User: The target is a DUF4258 domain-containing protein: MRFTKHAEDKLKLLKEHGFNIPENFVEEVVRSPDFITYEKYGRKAAYRRLDDRLALRVIYEEVGNEIVVVTVMVVRRARYEKNSVR

The starting nanobody is: EVQLQASGGGLVQAGGSLRLSCAASRSISDFLSMGWYRQAPGKQRELVASITDRGGTYYPDSVKGRFAISRDNAENTVYLQMNSLKPEDTAVYYCNTLASGGGLFWGQGTQVTVSS

The predicted pose of the binder on its target:
């Protein structure tokens, strides 16, 4: 599993904004998400709760036998969990 | 979309203080965090302060103890109090916000110039 430069830059930005998300945690989220959604261009989003309000959303692609993390973001759980449950 | 308006920059003598303001066009309680960055000529933009919606703050060592970020949800404004200013603090200062879903919004910069 590898990270694009954009994904690494997003992790640095998140850390600057108070969200310390190690790369090995991102890898764990992709391997064992709370749930997955399908995105444009054949990408997937893996979600993992962070606390009572927030979740990590990881956008990734499967290129051959390799998983490529495209970007990472923090989201509010109520917005995304509500959509995924339905 | 959000509009951010940074103000409060100016010319100040070393050892002086300035307070920067960043007003948002919508409620700042909607953002996960807000931050202040600076960029001096020929240098990369760098973080100087951030604050989360829960009030957690972060500062690099170069400004820790001298700069303080705060937020006022009622006024939709984030402040940067800069004390004990040094010439190396001279830069354009930018505020930004981090929204749920990864949206990152930047304000226009305000110039801070610290003379010796």
């Amino acid at each position: 599993m590898r990270f694009t430069k954009h994904a690494e830059d997003k992790l640095k930005l998140l850390k600057e904004h108070g969200f310390n998300i190690p790369e090995n945690f991102v890898e764990e989220v992709v391997r064992s998400p709370d749930f997955i959604t399908y995105e444009k261009y054949g990408r997937k989003a893996a979600y993992r709760r962070l606390d009572d309000r927030l979740a990590l959303r990881v956008i990734y692609e499967e290129v051959g036998n390799e998983i490529v993390v495209v970007t990472v973001m923090v989201v509010r759980r109520a917005r995304y969990e509500k959509n995924s449950v339905r | 979309e959000v509009q951010l308006q940074a103000s409060g920059g100016g010319l100040v003598q070393a050892g002086g203080s300035l307070r920067l303001s960043c007003a948002a066009s919508r409620s700042i309680s909607d953002f996960l965090s807000m931050g202040w960055y600076r960029q001096a000529p020929g240098k990369q933009r760098e973080l100087v302060a951030s604050i989360t919606d829960r009030g957690g703050t972060y500062y690099p060592d170069s400004v820790k103890g001298r700069f303080a970020i705060s937020r006022d949800n009622a006024e939709n404004t984030v402040y940067l109090q800069m004390n004990s200013l040094k010439p190396e603090d001279t830069a354009v200062y930018y505020c930004n916000t981090l929204a749920s879903g990864g949206g990152l919004f930047w304000g226009q910069g305000t110039q801070v110039t610290v003379s010796s």

Where do they meet?

Expert: The nanobody covers a target helix bearing Leu13, Glu16 and His17, the loop residue Phe19, a charged patch at Asp51 to Arg53, and a strand carrying Val74 and Arg76. Numbering runs sequentially along each chain, with no antibody scheme. All structures and binding outcomes here are computed, not measured.

User: Taking the starting nanobody as the reference, what does p.Asp53Trp do?

Expert: Binder Asp53, in CDR2, forms salt bridges with target Arg53 and Arg76. The edit is predicted to be harmful, and no reliable pose emerges. Tryptophan cannot supply the negative charge that probably suits these arginines.

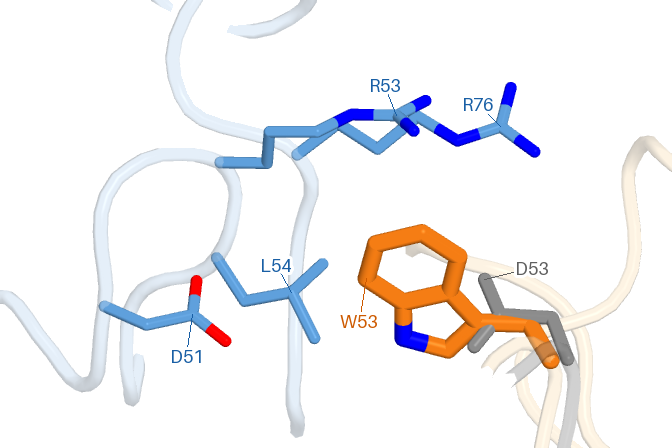
p.Asp53Trp beside target Arg53 and Arg76, with the old side chain gray, the new one orange and target residues blue. Here and below, any dashes link polar atoms that lie close in one sampled model; the text counts only contacts that most of the models share.

User: And p.Leu32Thr + p.Gly102Arg?

Expert: Leu32 in CDR1 packs against target Phe19, Val74 and Arg76, while Gly102 in CDR3 grazes target Lys10, Met73 and Val74. The pair is a predicted loss, with uncertain placement. Arginine might crowd the site or repel Lys10, but neither edit is isolated.

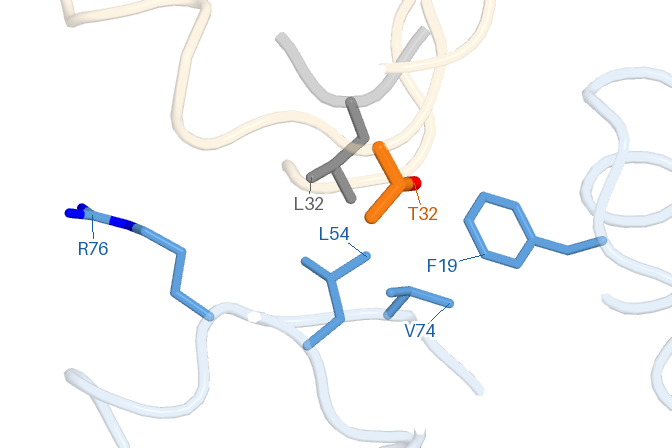
p.Leu32Thr with target Phe19, Leu54, Val74 and Arg76.

User: What about p.Gly35Tyr?

Expert: Binder Gly35 just brushes target His17. This is a large predicted loss, without a dependable pose. There is probably no room for a ring so close to the helix.

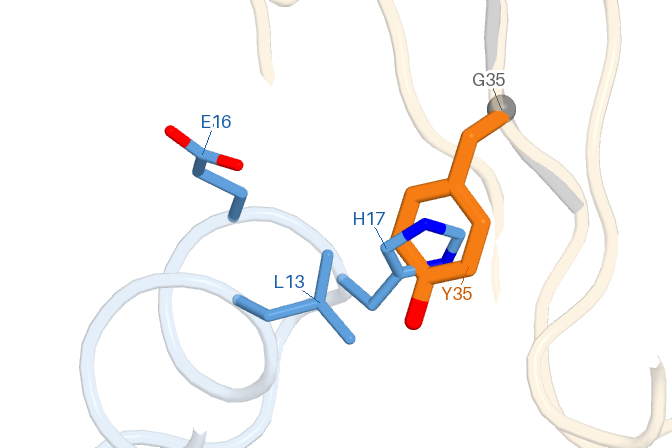
p.Gly35Tyr laid onto the reference pose, with target Leu13, Glu16 and His17.

User: How does p.Ser33Asn fare?

Expert: Ser33 in CDR1 hydrogen-bonds to target His17 and rests against it. The edit is predicted to be very damaging, leaving the pose unresolved. Asparagine can also hydrogen-bond, so serine's short reach may be what matters.

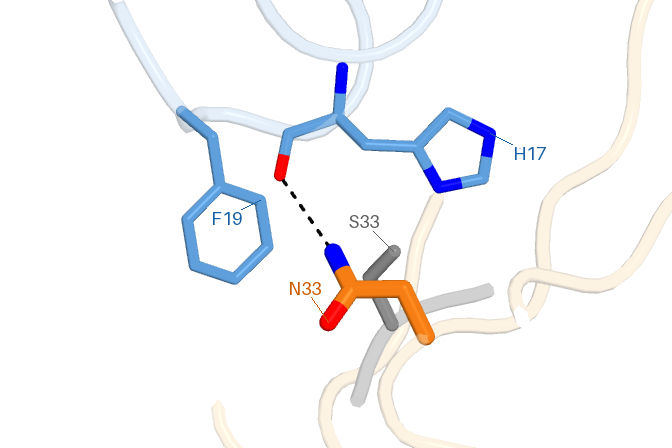
p.Ser33Asn with target His17 and Phe19.

User: And p.Leu32Ala?

Expert: This trims the leucine lying against target Phe19, Val74 and Arg76. It is predicted to be harmful, with no trustworthy pose. A lone methyl group may leave too little contact.

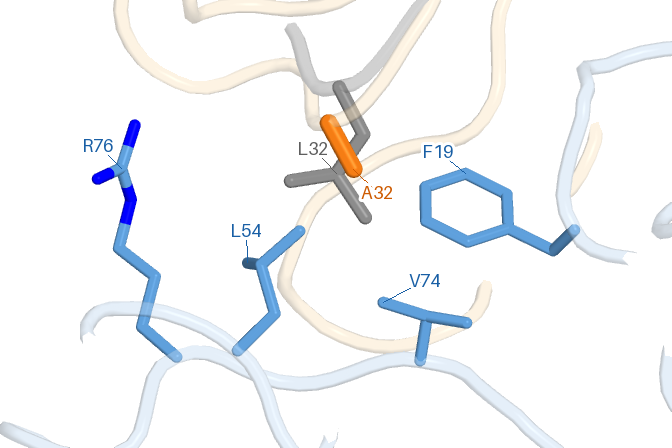
p.Leu32Ala with target Phe19, Leu54, Val74 and Arg76.

User: What happens with p.Leu32Trp + p.Ser50His?

Expert: The same leucine changes along with Ser50 in CDR2, which hydrogen-bonds to the backbone of target Glu16. The result is a large predicted loss and no settled pose. Either ring could overfill its space.

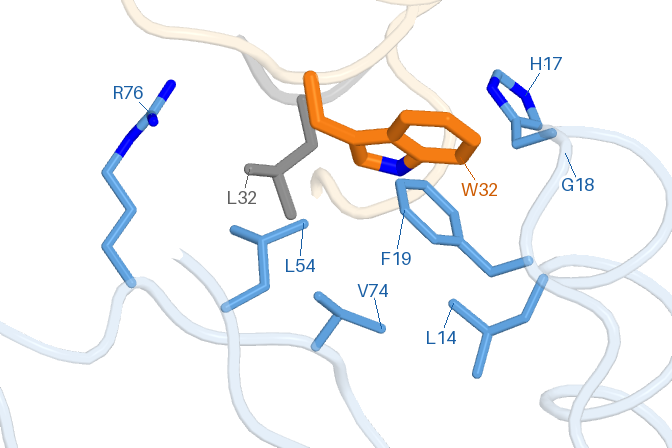
p.Leu32Trp laid onto the reference pose, with target His17, Phe19, Leu54 and Val74.

User: And p.Ser29Gln + p.Arg54Asp?

Expert: Binder Ser29 bonds through its backbone to target Arg76. Binder Arg54 forms salt bridges with target Asp51 and Asp52, and lies against the like-charged target Arg53. The pair is predicted to be damaging, and placement is unclear. Facing two aspartates with a third is a plausible cause, though Gln29 may contribute.

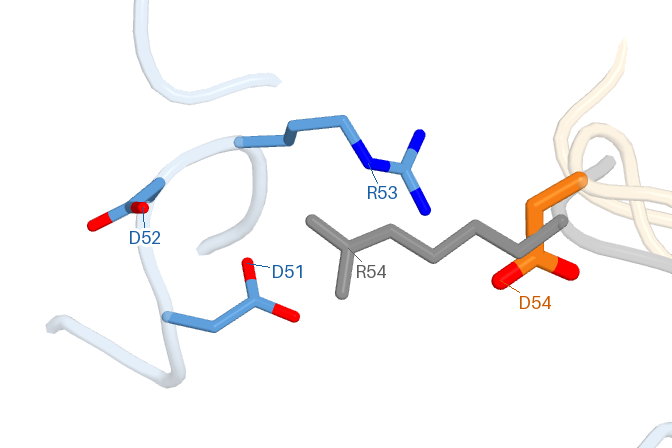
p.Arg54Asp with target Asp51, Asp52 and Arg53.

User: What does p.Ser100Lys do?

Expert: Ser100 in CDR3 sits against target Arg76 and hydrogen-bonds to its backbone. Lysine brings a predicted loss, with no reliable pose. A long cation probably suits this arginine-rich area poorly.

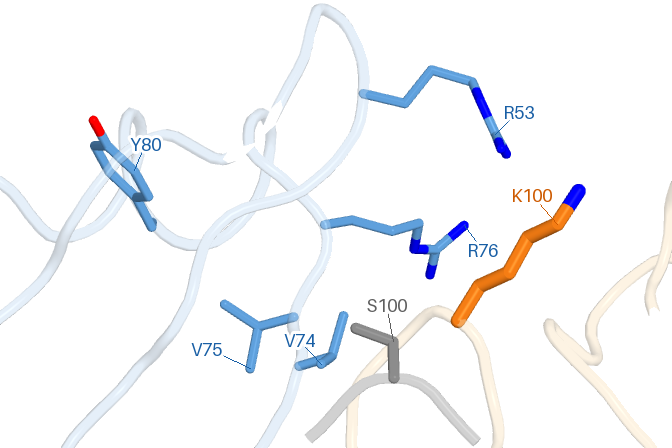
p.Ser100Lys with target Arg53, Val74, Arg76 and Tyr80.

User: And p.Tyr58Asn + p.Ser100His?

Expert: Tyr58 in CDR2 only skims target Glu16, and Ser100 holds target Arg76 as before. This variant is a large predicted gain and becomes the reference. Asn58 hydrogen-bonds to Glu16's backbone, while His100 bonds to and packs against Arg76. Binder Leu32 trades target Arg76 for Leu54, binder Thr52 replaces Leu98 against target Phe19, and binder Asp53 loses its bridge to Arg76. The added bond to the helix may explain the gain, but the edits come together.

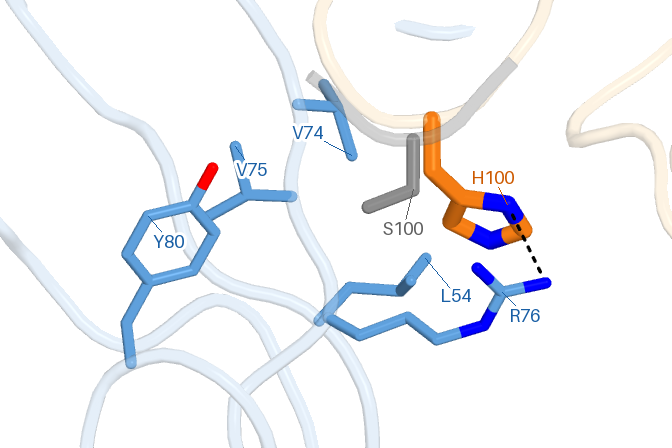
p.Ser100His with target Leu54, Val74, Arg76 and Tyr80.

User: What about p.Ser29Asp?

Expert: In this reference, binder Ser29 has no consistent target contact. The edit is predicted to be harmful. Aspartate only grazes target Arg76, and the contacts do not explain the loss.

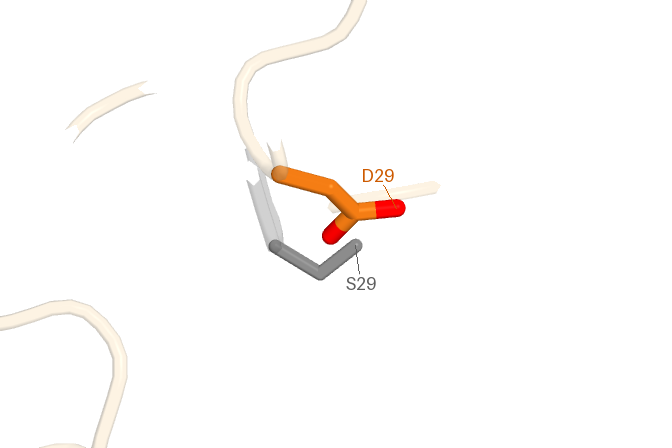
p.Ser29Asp, with no target residue near enough to draw.

User: And p.Leu104Glu?

Expert: Leu104 in CDR3 packs against target Leu13. Glutamate is predicted to be tolerated, with no real change, so the reference stays. It still touches Leu13, perhaps through its methylene groups. Binder Leu98 also reaches Leu13 and Gly102's backbone bonds to target Lys10, while binder Arg54 loses its bridge to target Asp51.

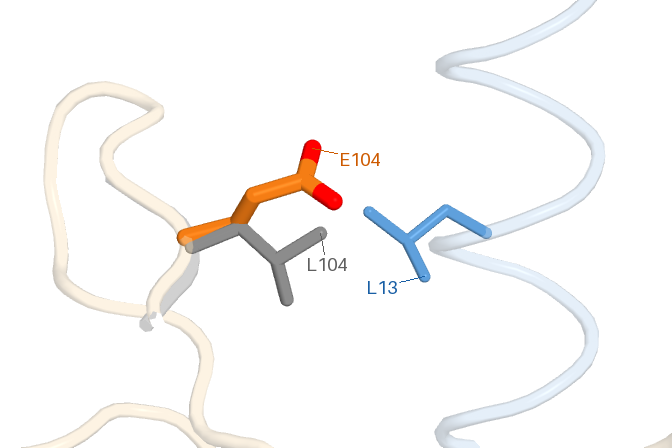
p.Leu104Glu with target Leu13.

User: How about p.Ser33Asn + p.His100Pro?

Expert: Binder Ser33 bonds to target His17, and binder His100 to target Arg76. Replacing both is predicted to be very harmful, with no credible pose. Asn33 alone is already a large predicted loss in the starting design, so proline's share is unknown.

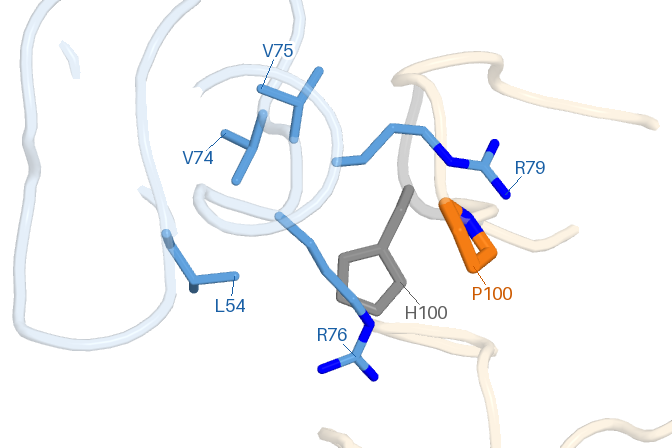
p.His100Pro with target Val74, Val75, Arg76 and Arg79.

User: And p.Leu32Thr alone?

Expert: Binder Leu32 now packs against target Phe19, Leu54 and Val74. Threonine is predicted to be advantageous, making this the reference. It keeps Phe19 and Leu54, and its compactness may let neighbours settle: binder Asp53 regains target Arg76, Tyr37 meets target His17, and Leu98 meets target Leu13. Binder Thr52 leaves Phe19, and Gly101 loses its backbone bond to target Val74. The earlier loss with threonine may reflect Arg102 or the different background.

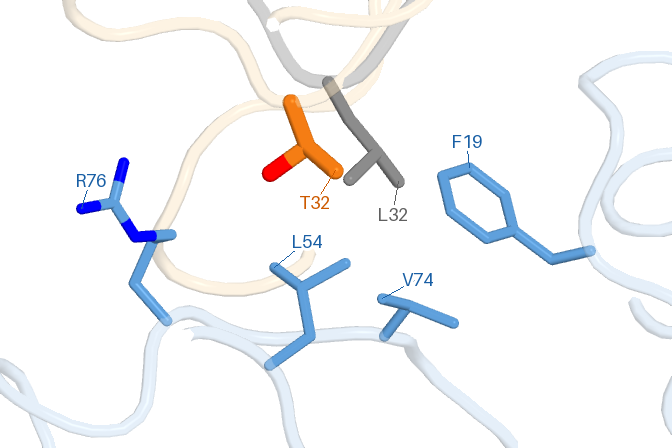
p.Leu32Thr with target Phe19, Leu54, Val74 and Arg76.

User: What about p.Thr32Val + p.Gly35Ser?

Expert: Binder Thr32 touches target Phe19 and Leu54, and Gly35 lies just beside target His17. The pair gives a large predicted loss and an uncertain pose. Valine nearly matches threonine in shape, so crowding at position 35 is plausible, though the missing hydroxyl at 32 could matter too.

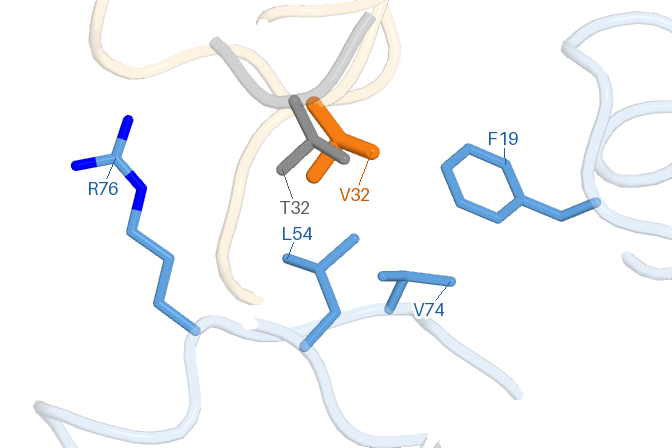
p.Thr32Val with target Phe19, Leu54, Val74 and Arg76.

User: And p.His100Ser?

Expert: Binder His100 packs against target Arg76, with hydrogen bonds that include a backbone pairing. Restoring serine is predicted to be helpful and sets a new reference. Ser100 keeps the pairing and packing and adds a bond to target Arg79, while the backbones of binder Ser29 and Phe31 bond to Arg76. A smaller residue may let both loops close around that arginine. This also suggests that Asn58 drove the earlier paired gain.

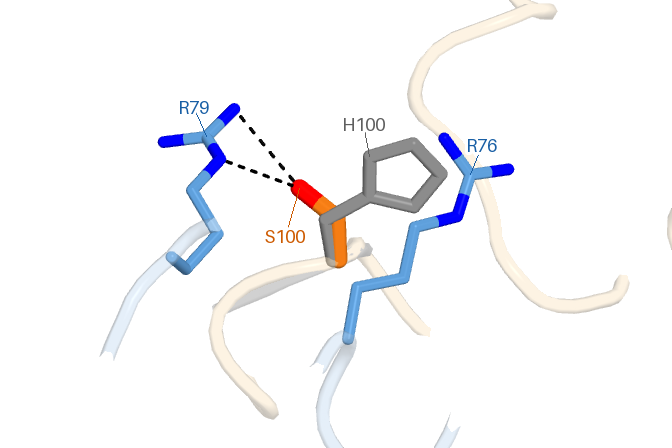
p.His100Ser with target Arg76 and Arg79.

User: What does p.Phe31Glu + p.Ser33Ala do?

Expert: Binder Phe31 bonds through its backbone to target Arg76, while Ser33 bonds to target His17 and packs against it and Phe19. The variant is predicted to be very damaging. Glu31 hardly reaches Arg76, Ala33 keeps only the His17 packing, and binder Ser100 loses target Arg79. The missing hydrogen bonds probably matter, but blame cannot be divided.

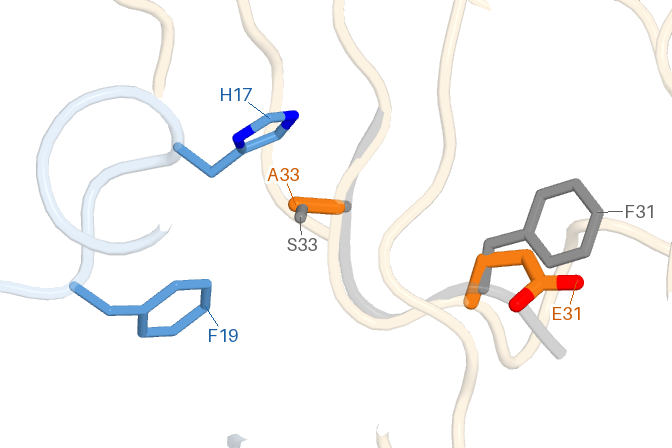
p.Phe31Glu + p.Ser33Ala with target His17 and Phe19.

User: And p.Ser50Gly + p.Ser100Met?

Expert: Binder Ser50 bonds to target Glu16's backbone and touches His17, while Ser100 bonds to target Arg76 and Arg79. Together the edits are a predicted loss. Gly50 makes only glancing contact, and Met100 packs against target Leu54, Val74, Val75 and Arg76 without hydrogen bonds. Binder Tyr37 and Ile51 gain bonds to His17, but the additions apparently fail to offset the serines' lost bonds.

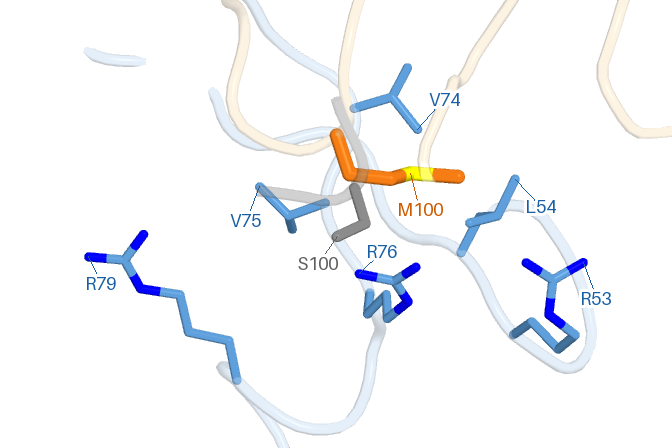
p.Ser100Met with target Leu54, Val74, Val75, Arg76 and Arg79.

User: How about p.Ser33Gly + p.Ser100Leu?

Expert: These binder serines hold target His17 and Phe19, and Arg76 and Arg79, respectively. A large predicted loss follows, with no dependable pose. Both hydroxyls disappear, and either could be responsible.

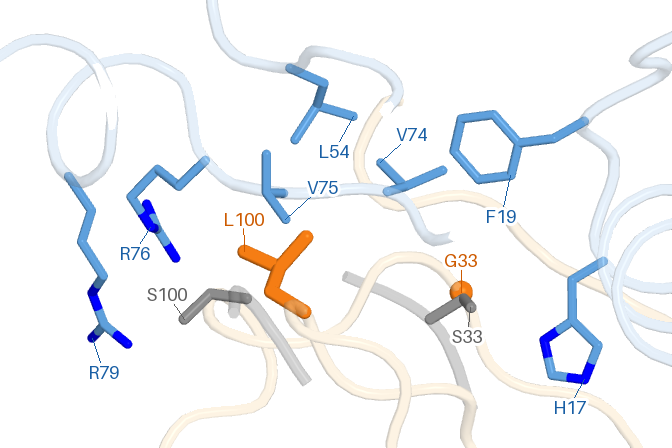
p.Ser33Gly + p.Ser100Leu with target His17, Phe19, Arg76 and Arg79.

User: And p.Phe31Tyr?

Expert: Binder Phe31 contacts target Arg76 through its backbone. Tyrosine is predicted to be harmful. That bond survives, but binder Ser33 leaves target Phe19 and binder Arg26 moves away from target Arg79. CDR1 may shift, though the contacts offer no clear explanation.

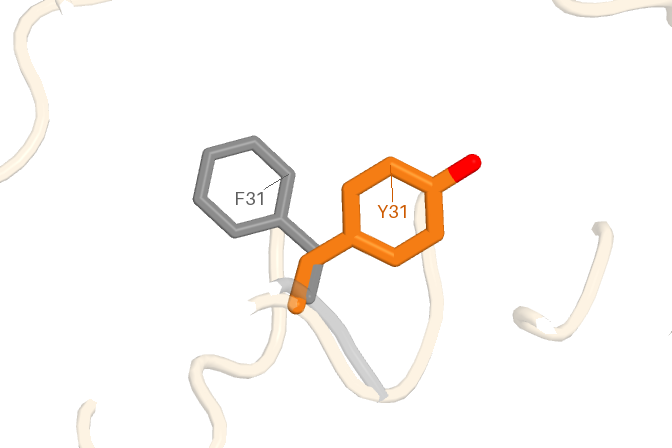
p.Phe31Tyr, with no target residue near enough to draw.

User: Which design comes out best overall?

Expert: The nanobody carrying p.Leu32Thr + p.Tyr58Asn, with serine back at 100, is a large predicted gain over the start and has a confidently modelled interface.

Its sequence is: EVQLQASGGGLVQAGGSLRLSCAASRSISDFTSMGWYRQAPGKQRELVASITDRGGTNYPDSVKGRFAISRDNAENTVYLQMNSLKPEDTAVYYCNTLASGGGLFWGQGTQVTVSS

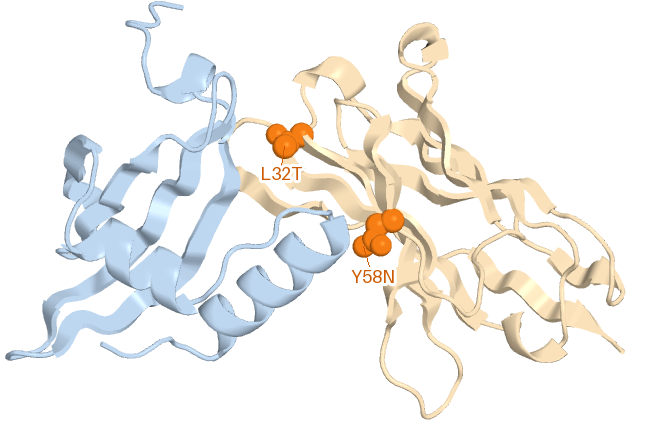
The final complex, with the target pale blue, the binder pale orange and side chains that differ from the start as orange spheres.

User: What does this target want from a binder?

Expert: The predictions favor compact polar residues along the target helix: binder Ser33 and Asn96 bonding to His17, and Ser50 and Asn58 to Glu16's backbone. Binder Tyr37, Leu47 and Leu98 add packing, and Thr32 rests against target Phe19. Around target Arg76, they favor backbone bonds from CDR1 and a small hydroxyl side chain at binder position 100. Binder Asp53 supplies negative charge for target Arg53 and Arg76, and binder Arg54 positive charge for target Asp51.

They disfavor bulk at binder positions 35 and 53, alanine at 32, lysine at 100, aspartate at 29 and tyrosine at 31. Every variant replacing Ser33 is a large predicted loss, whereas position 104 is predicted to tolerate glutamate.